# Substitutions in a minibinder against a STAS/SEC14 domain-containing protein

The target was a STAS/SEC14 domain-containing protein from Chondromyces apiculatus DSM 436.

Target sequence: MREIYRSDYNVIAVDDERRLVRRTRTALPYPSFAEIGDIMEEMMRALGTLDRARHVQLADVRLGPPRNDAAFEQFIAPFTQQLYRGFRRCAILVKTHAGRLQFTRILNHGGYEHVQVHLDEVTAMAWLLSPSIPPRPPR

Starting binder sequence: MTKNEKKIKELKQKLENLRTELPINKYYYEQLKKSGDDLAPIILKEYKEIAEEYIIVFRELKEELKKA

Predicted structure:
Amino acid sequence: MREIYRSDYNVIAVDDERRLVRRTRTALPYPSFAEIGDIMEEMMRALGTLDRARHVQLADVRLGPPRNDAAFEQFIAPFTQQLYRGFRRCAILVKTHAGRLQFTRILNHGGYEHVQVHLDEVTAMAWLLSPSIPPRPPR
Amino acid sequence: MTKNEKKIKELKQKLENLRTELPINKYYYEQLKKSGDDLAPIILKEYKEIAEEYIIVFRELKEELKKA
């Protein structure tokens, strides 16, 4: 895999043969909201080097500390949309069933039909690389 | 930073992450328990595993602090 972005919080790598983008969240908690905004913009610039419509994304967030306070969720929502928007399919890989419920709730609000939440990497990859018609990007 | 100092920092971060994870996991357990959802006992098991891991990591941190 070819690494296109690295910070203390996330690593993004590309498998050009499979047209797969892997985004791996580290265990380091996000800092202030201003700094989170900078982190997200850095990642958007890196992803901007790719034709998203030709790629799938595996977002491995299993190490990421969970957060559900309302201020954080409101702040992060537009960045969450930008992370997944335009990919053929996205799979979010979580550690626990509680994490799956949390991400599913967030995605249901945004109309993310091309995004699924998985506990198992093999199942996530099978879905991402499936030959079936990909879901439409979220509106 | 020394190997010992790096390990202490990592263990402290892991403890804080586990400490913030527990109430979120408990919240989802309680929501599913109210609705009678079959996932409730699974989430309770995950909560207990997180709590046990907290105790294990806390002991590891104490041992690492002794090495300094």

All structures and binding effects here were computed rather than measured, and may be mistaken.

## E16I

The E16I variant scored below the starting binder, which remained the working design. Neither glutamate nor isoleucine at this position in the binder's first helix made lasting contact with the target. The binder's Glu46 gained a hydrogen bond to the backbone of target Ala98, so the contacts did not explain the decline.

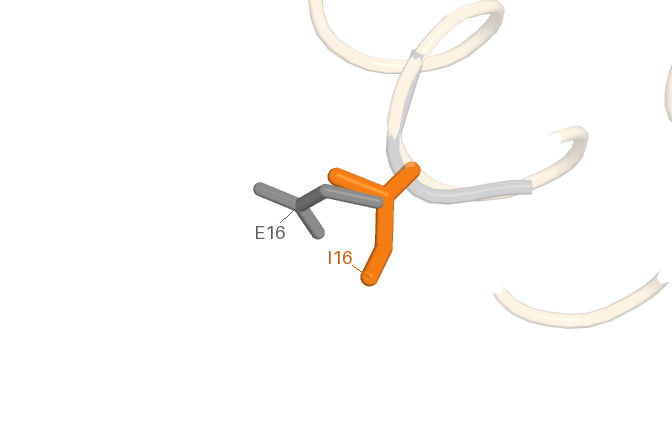
E16I, with the old side chain gray and the new one orange; target residues, blue in other close-ups, are too distant to appear. Throughout, dashed lines are the polar contacts of just the one model drawn; some don't hold up in repeat predictions, and the text doesn't count them.

## P23D

With P23D, predicted affinity rose sharply, and this variant became the working design. Pro23, in the binder's first helix, had no persistent target contact, and aspartate only grazed target Asn68.

Nearby contacts rearranged. Binder Thr20 came to rest against target Pro66 and Arg67 as binder Ile24 left them, and binder Asn17 traded a hydrogen bond to the backbone of target Ala27 for packing against Pro66. Proline lacks the amide hydrogen that a regular helix needs, so its removal may have let the helix sit better against this target loop.

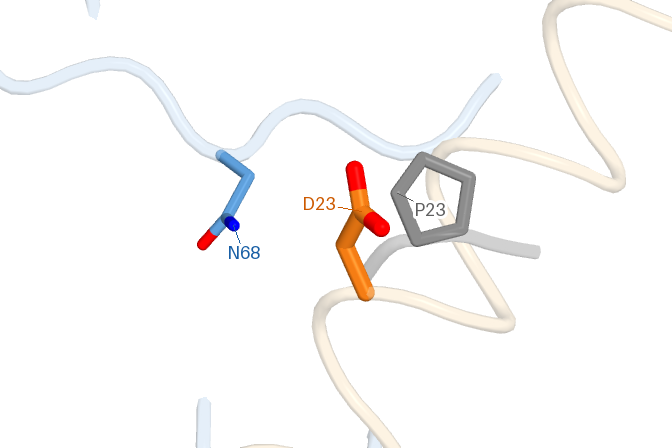
P23D beside target Asn68.

## K34D

K34D scored about level with the working design and was not kept. It reversed a charge in the binder's first helix, but neither lysine nor aspartate engaged the target, which probably explained the indifference.

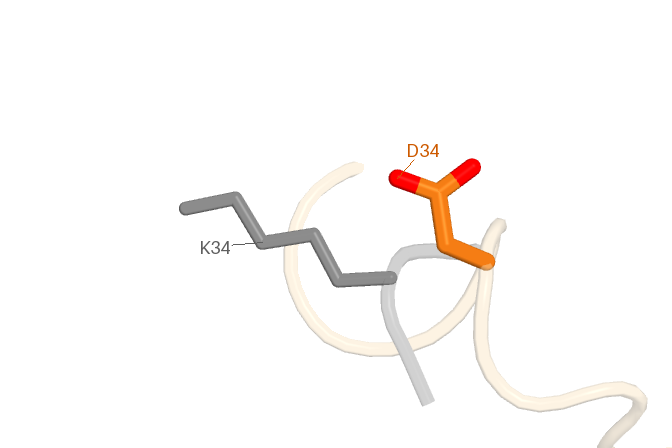
K34D, with no target residue near enough to draw.

## D38E

Predicted affinity held steady with D38E, and Asp38 stayed. The substitution lengthened an acidic side chain in a binder loop by one methylene group, and the position remained without a stable partner on the target.

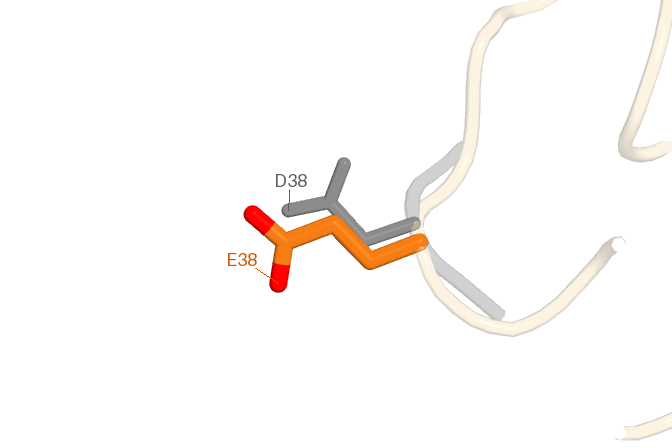
D38E, with no target residue in drawing range.

## N25Y

N25Y scored far below the working design and was discarded. Asn25, in the binder's first helix, lay against target Ala98, and tyrosine reached target Thr96 as well. Binder Glu21 lost its packing with target Pro66 and its salt bridge to target Lys95, hydrogen-bonding to Thr96 instead. Binder Ile24 parted from target Gln102, while binder Glu46 gained a hydrogen bond to target His97. The long phenolic side chain may have been too bulky to fit without disturbing its neighbors.

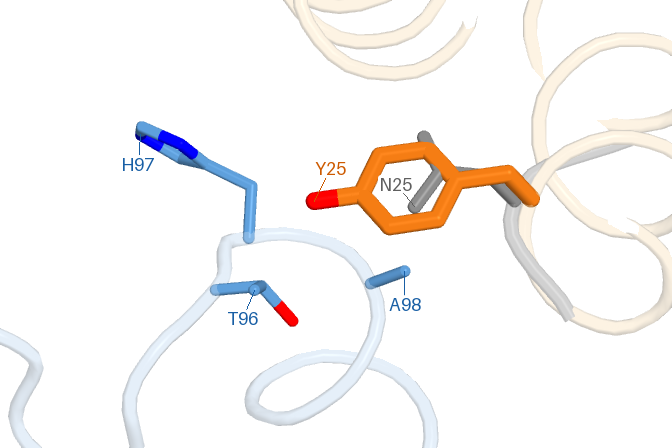
N25Y with target Thr96, His97 and Ala98.

## E21S

E21S left predicted affinity essentially unchanged and was not adopted. Glu21, in the binder's first helix, had packed against target Pro66 and paired with target Lys95, whereas the short, neutral serine merely brushed Pro66. The salt bridge apparently contributed little, as is common when water competes for the charged groups.

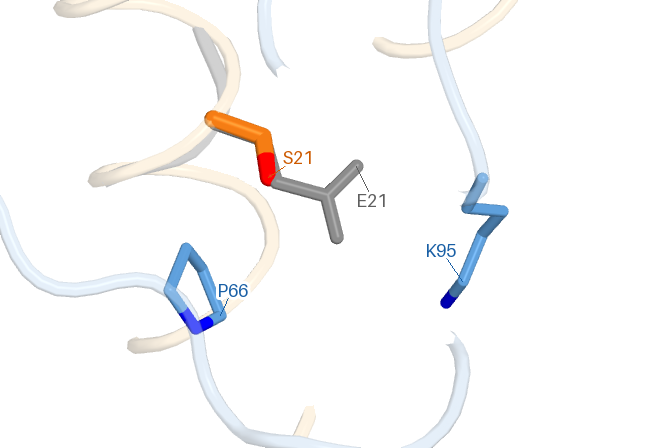
E21S with target Pro66 and Lys95.

## N25Q

The N25Q variant scored on a par with the working design, which kept its asparagine. Glutamine preserved the contact with target Ala98, and its longer reach allowed a hydrogen bond to target Thr96. Binder Tyr28 also met Ala98, and binder Glu46 gained a hydrogen bond to target His97.

Binder Glu21 again abandoned target Pro66 and Lys95 for Thr96. Since that switch came with no net penalty here, it was unlikely to be the whole explanation for N25Y.

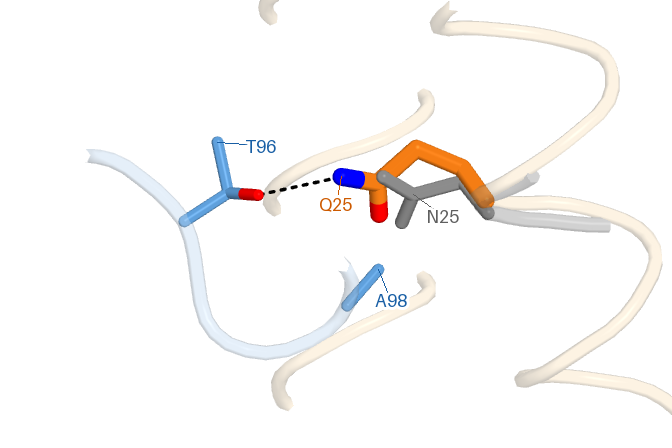
N25Q with target Thr96 and Ala98.

## T20H

Predicted affinity fell steeply with T20H, so Thr20 was retained. From the binder's first helix, threonine had nestled against target Pro66 and Arg67. Histidine held only Pro66, and binder Asn17 lost its own contact with that proline. The imidazole ring was probably too large for a place where helix and target loop came close together.

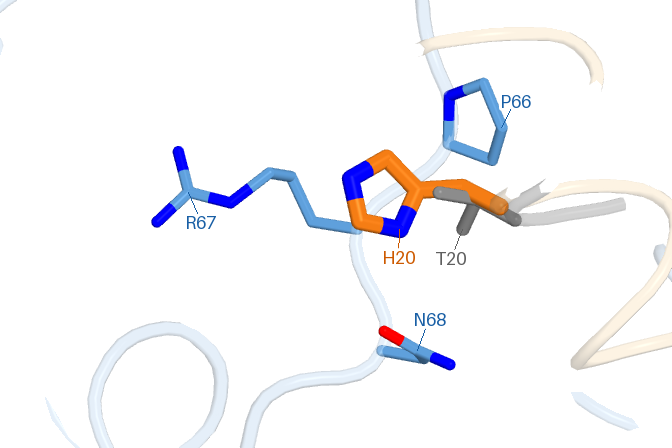
T20H facing target Pro66, Arg67 and Asn68.

## E21D

E21D scored much like the working design and was set aside. Although shorter than glutamate, aspartate maintained both the packing against target Pro66 and the salt bridge to target Lys95. Together with E21S, this suggested that neither length nor charge mattered much at binder position 21.

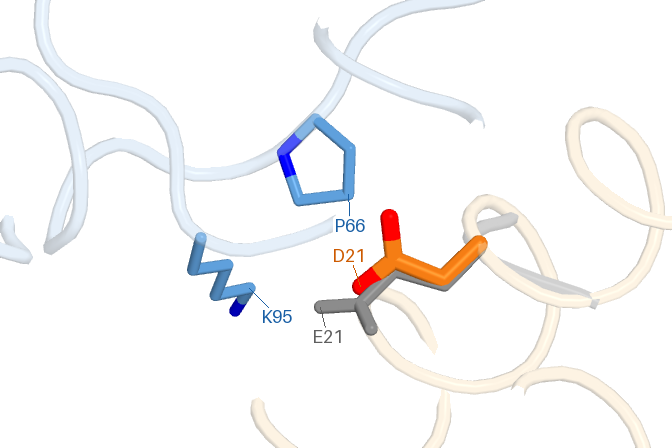
E21D with target Pro66 and Lys95.

## I24F

I24F made no appreciable difference to predicted affinity, and Ile24 stayed in the binder's first helix. Isoleucine had touched target Asn68, Ala98 and Gln102, and the broader phenylalanine added Pro66 and Gly99.

Elsewhere, binder Asn17 recovered its hydrogen bond to the backbone of target Ala27, and binder Glu21 and Tyr28 settled against target Lys95 and Ala98, respectively. However, binder Asn17, Thr20 and Asn25 lost their respective contacts with target Pro66, Arg67 and Ala98. The gains and losses may have cancelled.

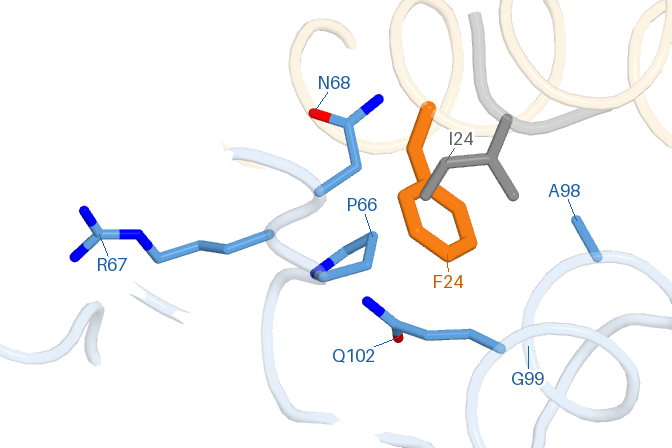
I24F among target Pro66, Arg67, Asn68, Ala98, Gly99 and Gln102.

## Y28K

Y28K brought a large fall in predicted affinity and was rejected. Tyr28, in the binder's first helix, had lain against Leu101 and Gln102 of a target helix and hydrogen-bonded to its Arg105. Lysine gave up these interactions and placed a positive charge near that arginine. Binder Thr20, Glu21 and Ile24 also lost their respective links to target Arg67, Lys95 and Gln102. Lost aromatic packing and charge repulsion probably both contributed, though this variant could not separate them.

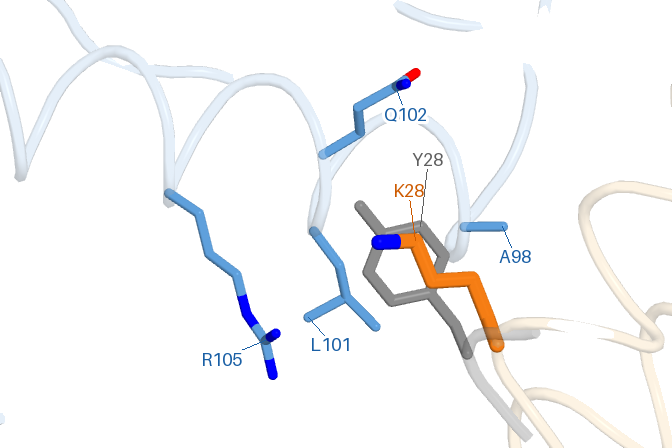
Y28K with target Ala98, Leu101, Gln102 and Arg105.

## I24H

I24H scored roughly even with the working design and was not carried forward. Like isoleucine, histidine contacted target Asn68 and Ala98. It also reached target Pro66 and replaced the packing against target Gln102 with a hydrogen bond. The surrounding contacts shifted just as they had with I24F, so binder position 24 seemed to accept either a polar or a nonpolar ring without net benefit.

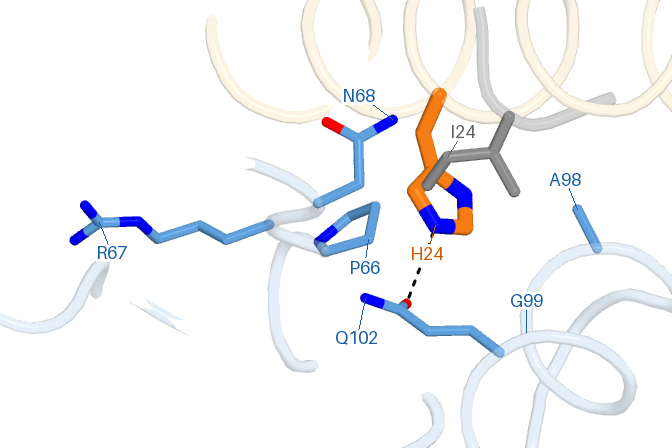
I24H among target Pro66, Arg67, Asn68, Ala98, Gly99 and Gln102.

## E46F

The E46F variant scored far below the working design and was dropped. Glu46, in the binder's second helix, had packed against target Thr96 and His97 and hydrogen-bonded to the backbone of His97 and Ala98. Phenylalanine kept only the Thr96 contact, and target Ala98 lost binder Ile43 while gaining binder Tyr28.

Backbone amides at the start of a helix lack their usual partners and welcome a carboxylate. Glu46 probably capped the target helix in this way, which a phenyl ring could not do.

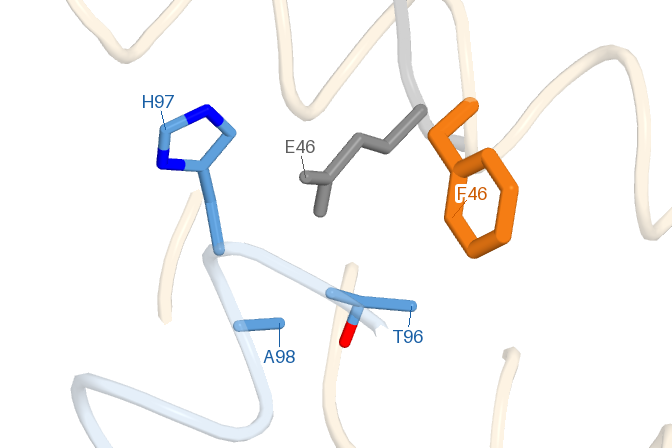
E46F with target Thr96, His97 and Ala98.

## D23A

Predicted affinity hardly moved with D23A, and the working design kept Asp23. Alanine, like aspartate, only skimmed target Asn68. Because the carboxylate proved dispensable, the large gain from P23D most likely came from removing proline from the binder helix.

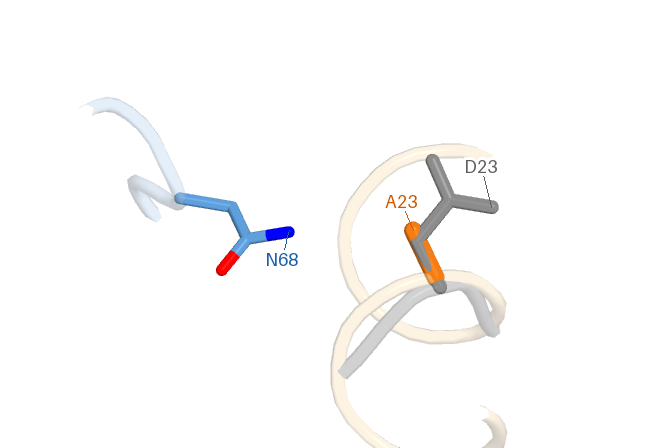
D23A beside target Asn68.

## I42V

I42V scored about the same as the working design, so Ile42 remained in the binder's second helix. Both branched hydrophobic side chains rested against target His97, suggesting that the extra carbon of isoleucine was not needed for this contact.

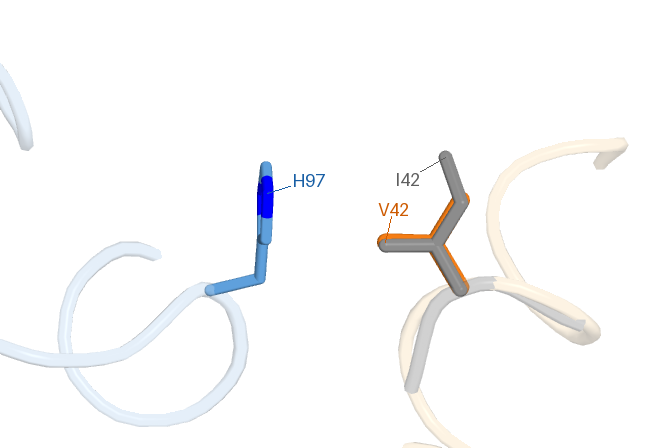
I42V beside target His97.

## K14Q

With K14Q, predicted affinity neither rose nor fell noticeably, and the substitution was not retained. It removed a positive charge from the binder's first helix at a position where neither side chain consistently reached the target.

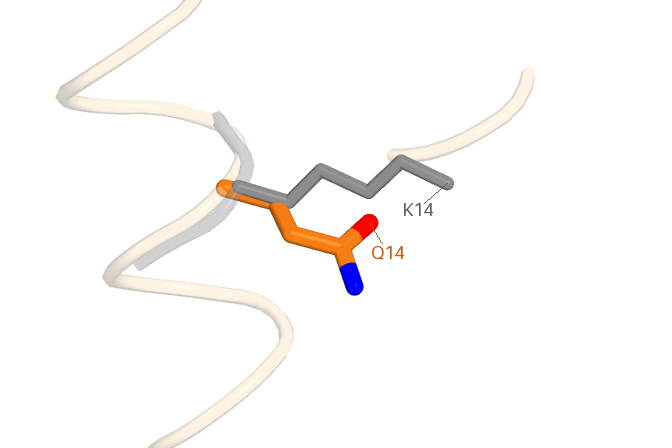
K14Q, with no target residue close enough to show.

## L32F

L32F scored below the working design, which kept Leu32 in its first helix. Both leucine and phenylalanine contacted target Leu101, but the neighboring interactions differed. Binder Ile43 came away from target His97 and Ala98, and binder Glu46 lost its hydrogen bond to the Ala98 backbone. Glu46 did gain a bond to His97, and binder Tyr28 met Ala98. The larger ring may have nudged the binder's second helix out of its preferred position.

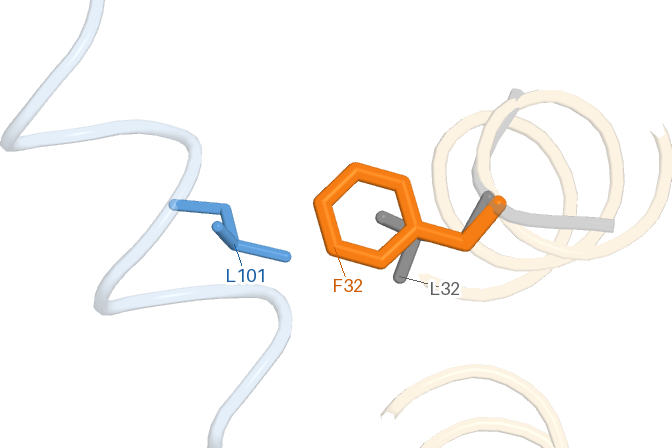
L32F beside target Leu101.

## T20Q

Predicted affinity fell a long way with T20Q, and the variant was discarded. Glutamine kept threonine's contact with target Pro66 and formed a hydrogen bond to the backbone of target Asn68, but lost target Arg67. Histidine had also been larger and had also lost Arg67, which pointed to a need for a compact side chain that a new hydrogen bond could not offset.

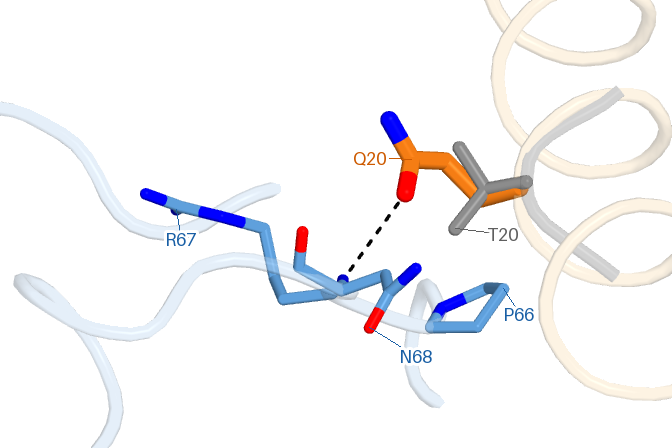
T20Q facing target Pro66, Arg67 and Asn68.

## N25H

N25H scored above the working design and replaced it. Histidine retained asparagine's contact with target Ala98 and added packing against target Thr96. Binder Glu46 gained a hydrogen bond to target His97, while binder Glu21 lost its salt bridge to target Lys95.

Tyrosine had touched the same target residues, and the Glu46 bond had appeared with both tyrosine and glutamine, so those contacts alone did not explain the rise. Perhaps the smaller ring filled the space without crowding, since binder Glu21 and Ile24 stayed against target Pro66 and Gln102, respectively.

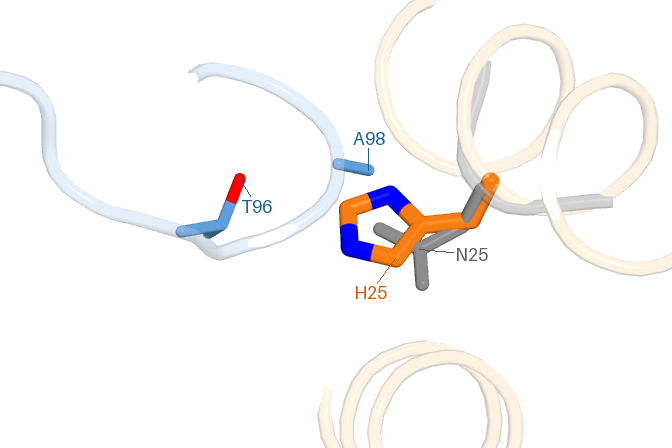
N25H with target Thr96 and Ala98.

## The final design: P23D/N25H

The best design carried P23D/N25H. It scored far above the starting binder, and its interface was predicted with confidence.

Final binder sequence: MTKNEKKIKELKQKLENLRTELDIHKYYYEQLKKSGDDLAPIILKEYKEIAEEYIIVFRELKEELKKA

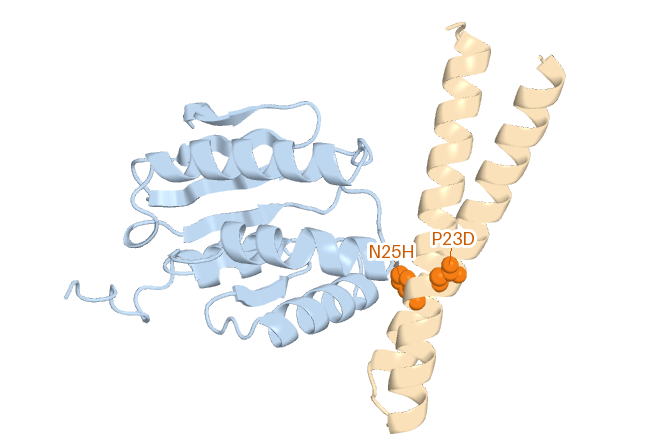
The final complex, with the target pale blue, the binder pale orange and the P23D/N25H side chains as orange spheres.

## What the predictions favored

Along the target loop from Pro65 to Asn68, the predictions favored a binder helix presenting Asn17, Thr20 and Ile24, with aspartate or alanine in place of proline at position 23. Position 20 did best with compact threonine, whereas position 24 tolerated rings and position 21 did not need its salt bridge.

Around the target helix, the preferred binder residues were histidine at 25 against target Thr96 and Ala98, tyrosine at 28 against target Leu101, Gln102 and Arg105, and leucine at 32 against Leu101. The binder's second helix contributed hydrophobic Leu39, Ile42 and Ile43 around target His97, with valine equally acceptable at 42, and a glutamate at 46 to accept hydrogen bonds from the target backbone.

The predictions argued most strongly against proline at binder position 23, histidine or glutamine at 20, tyrosine at 25, lysine at 28 and phenylalanine at 46, and more moderately against phenylalanine at 32 and isoleucine at 16.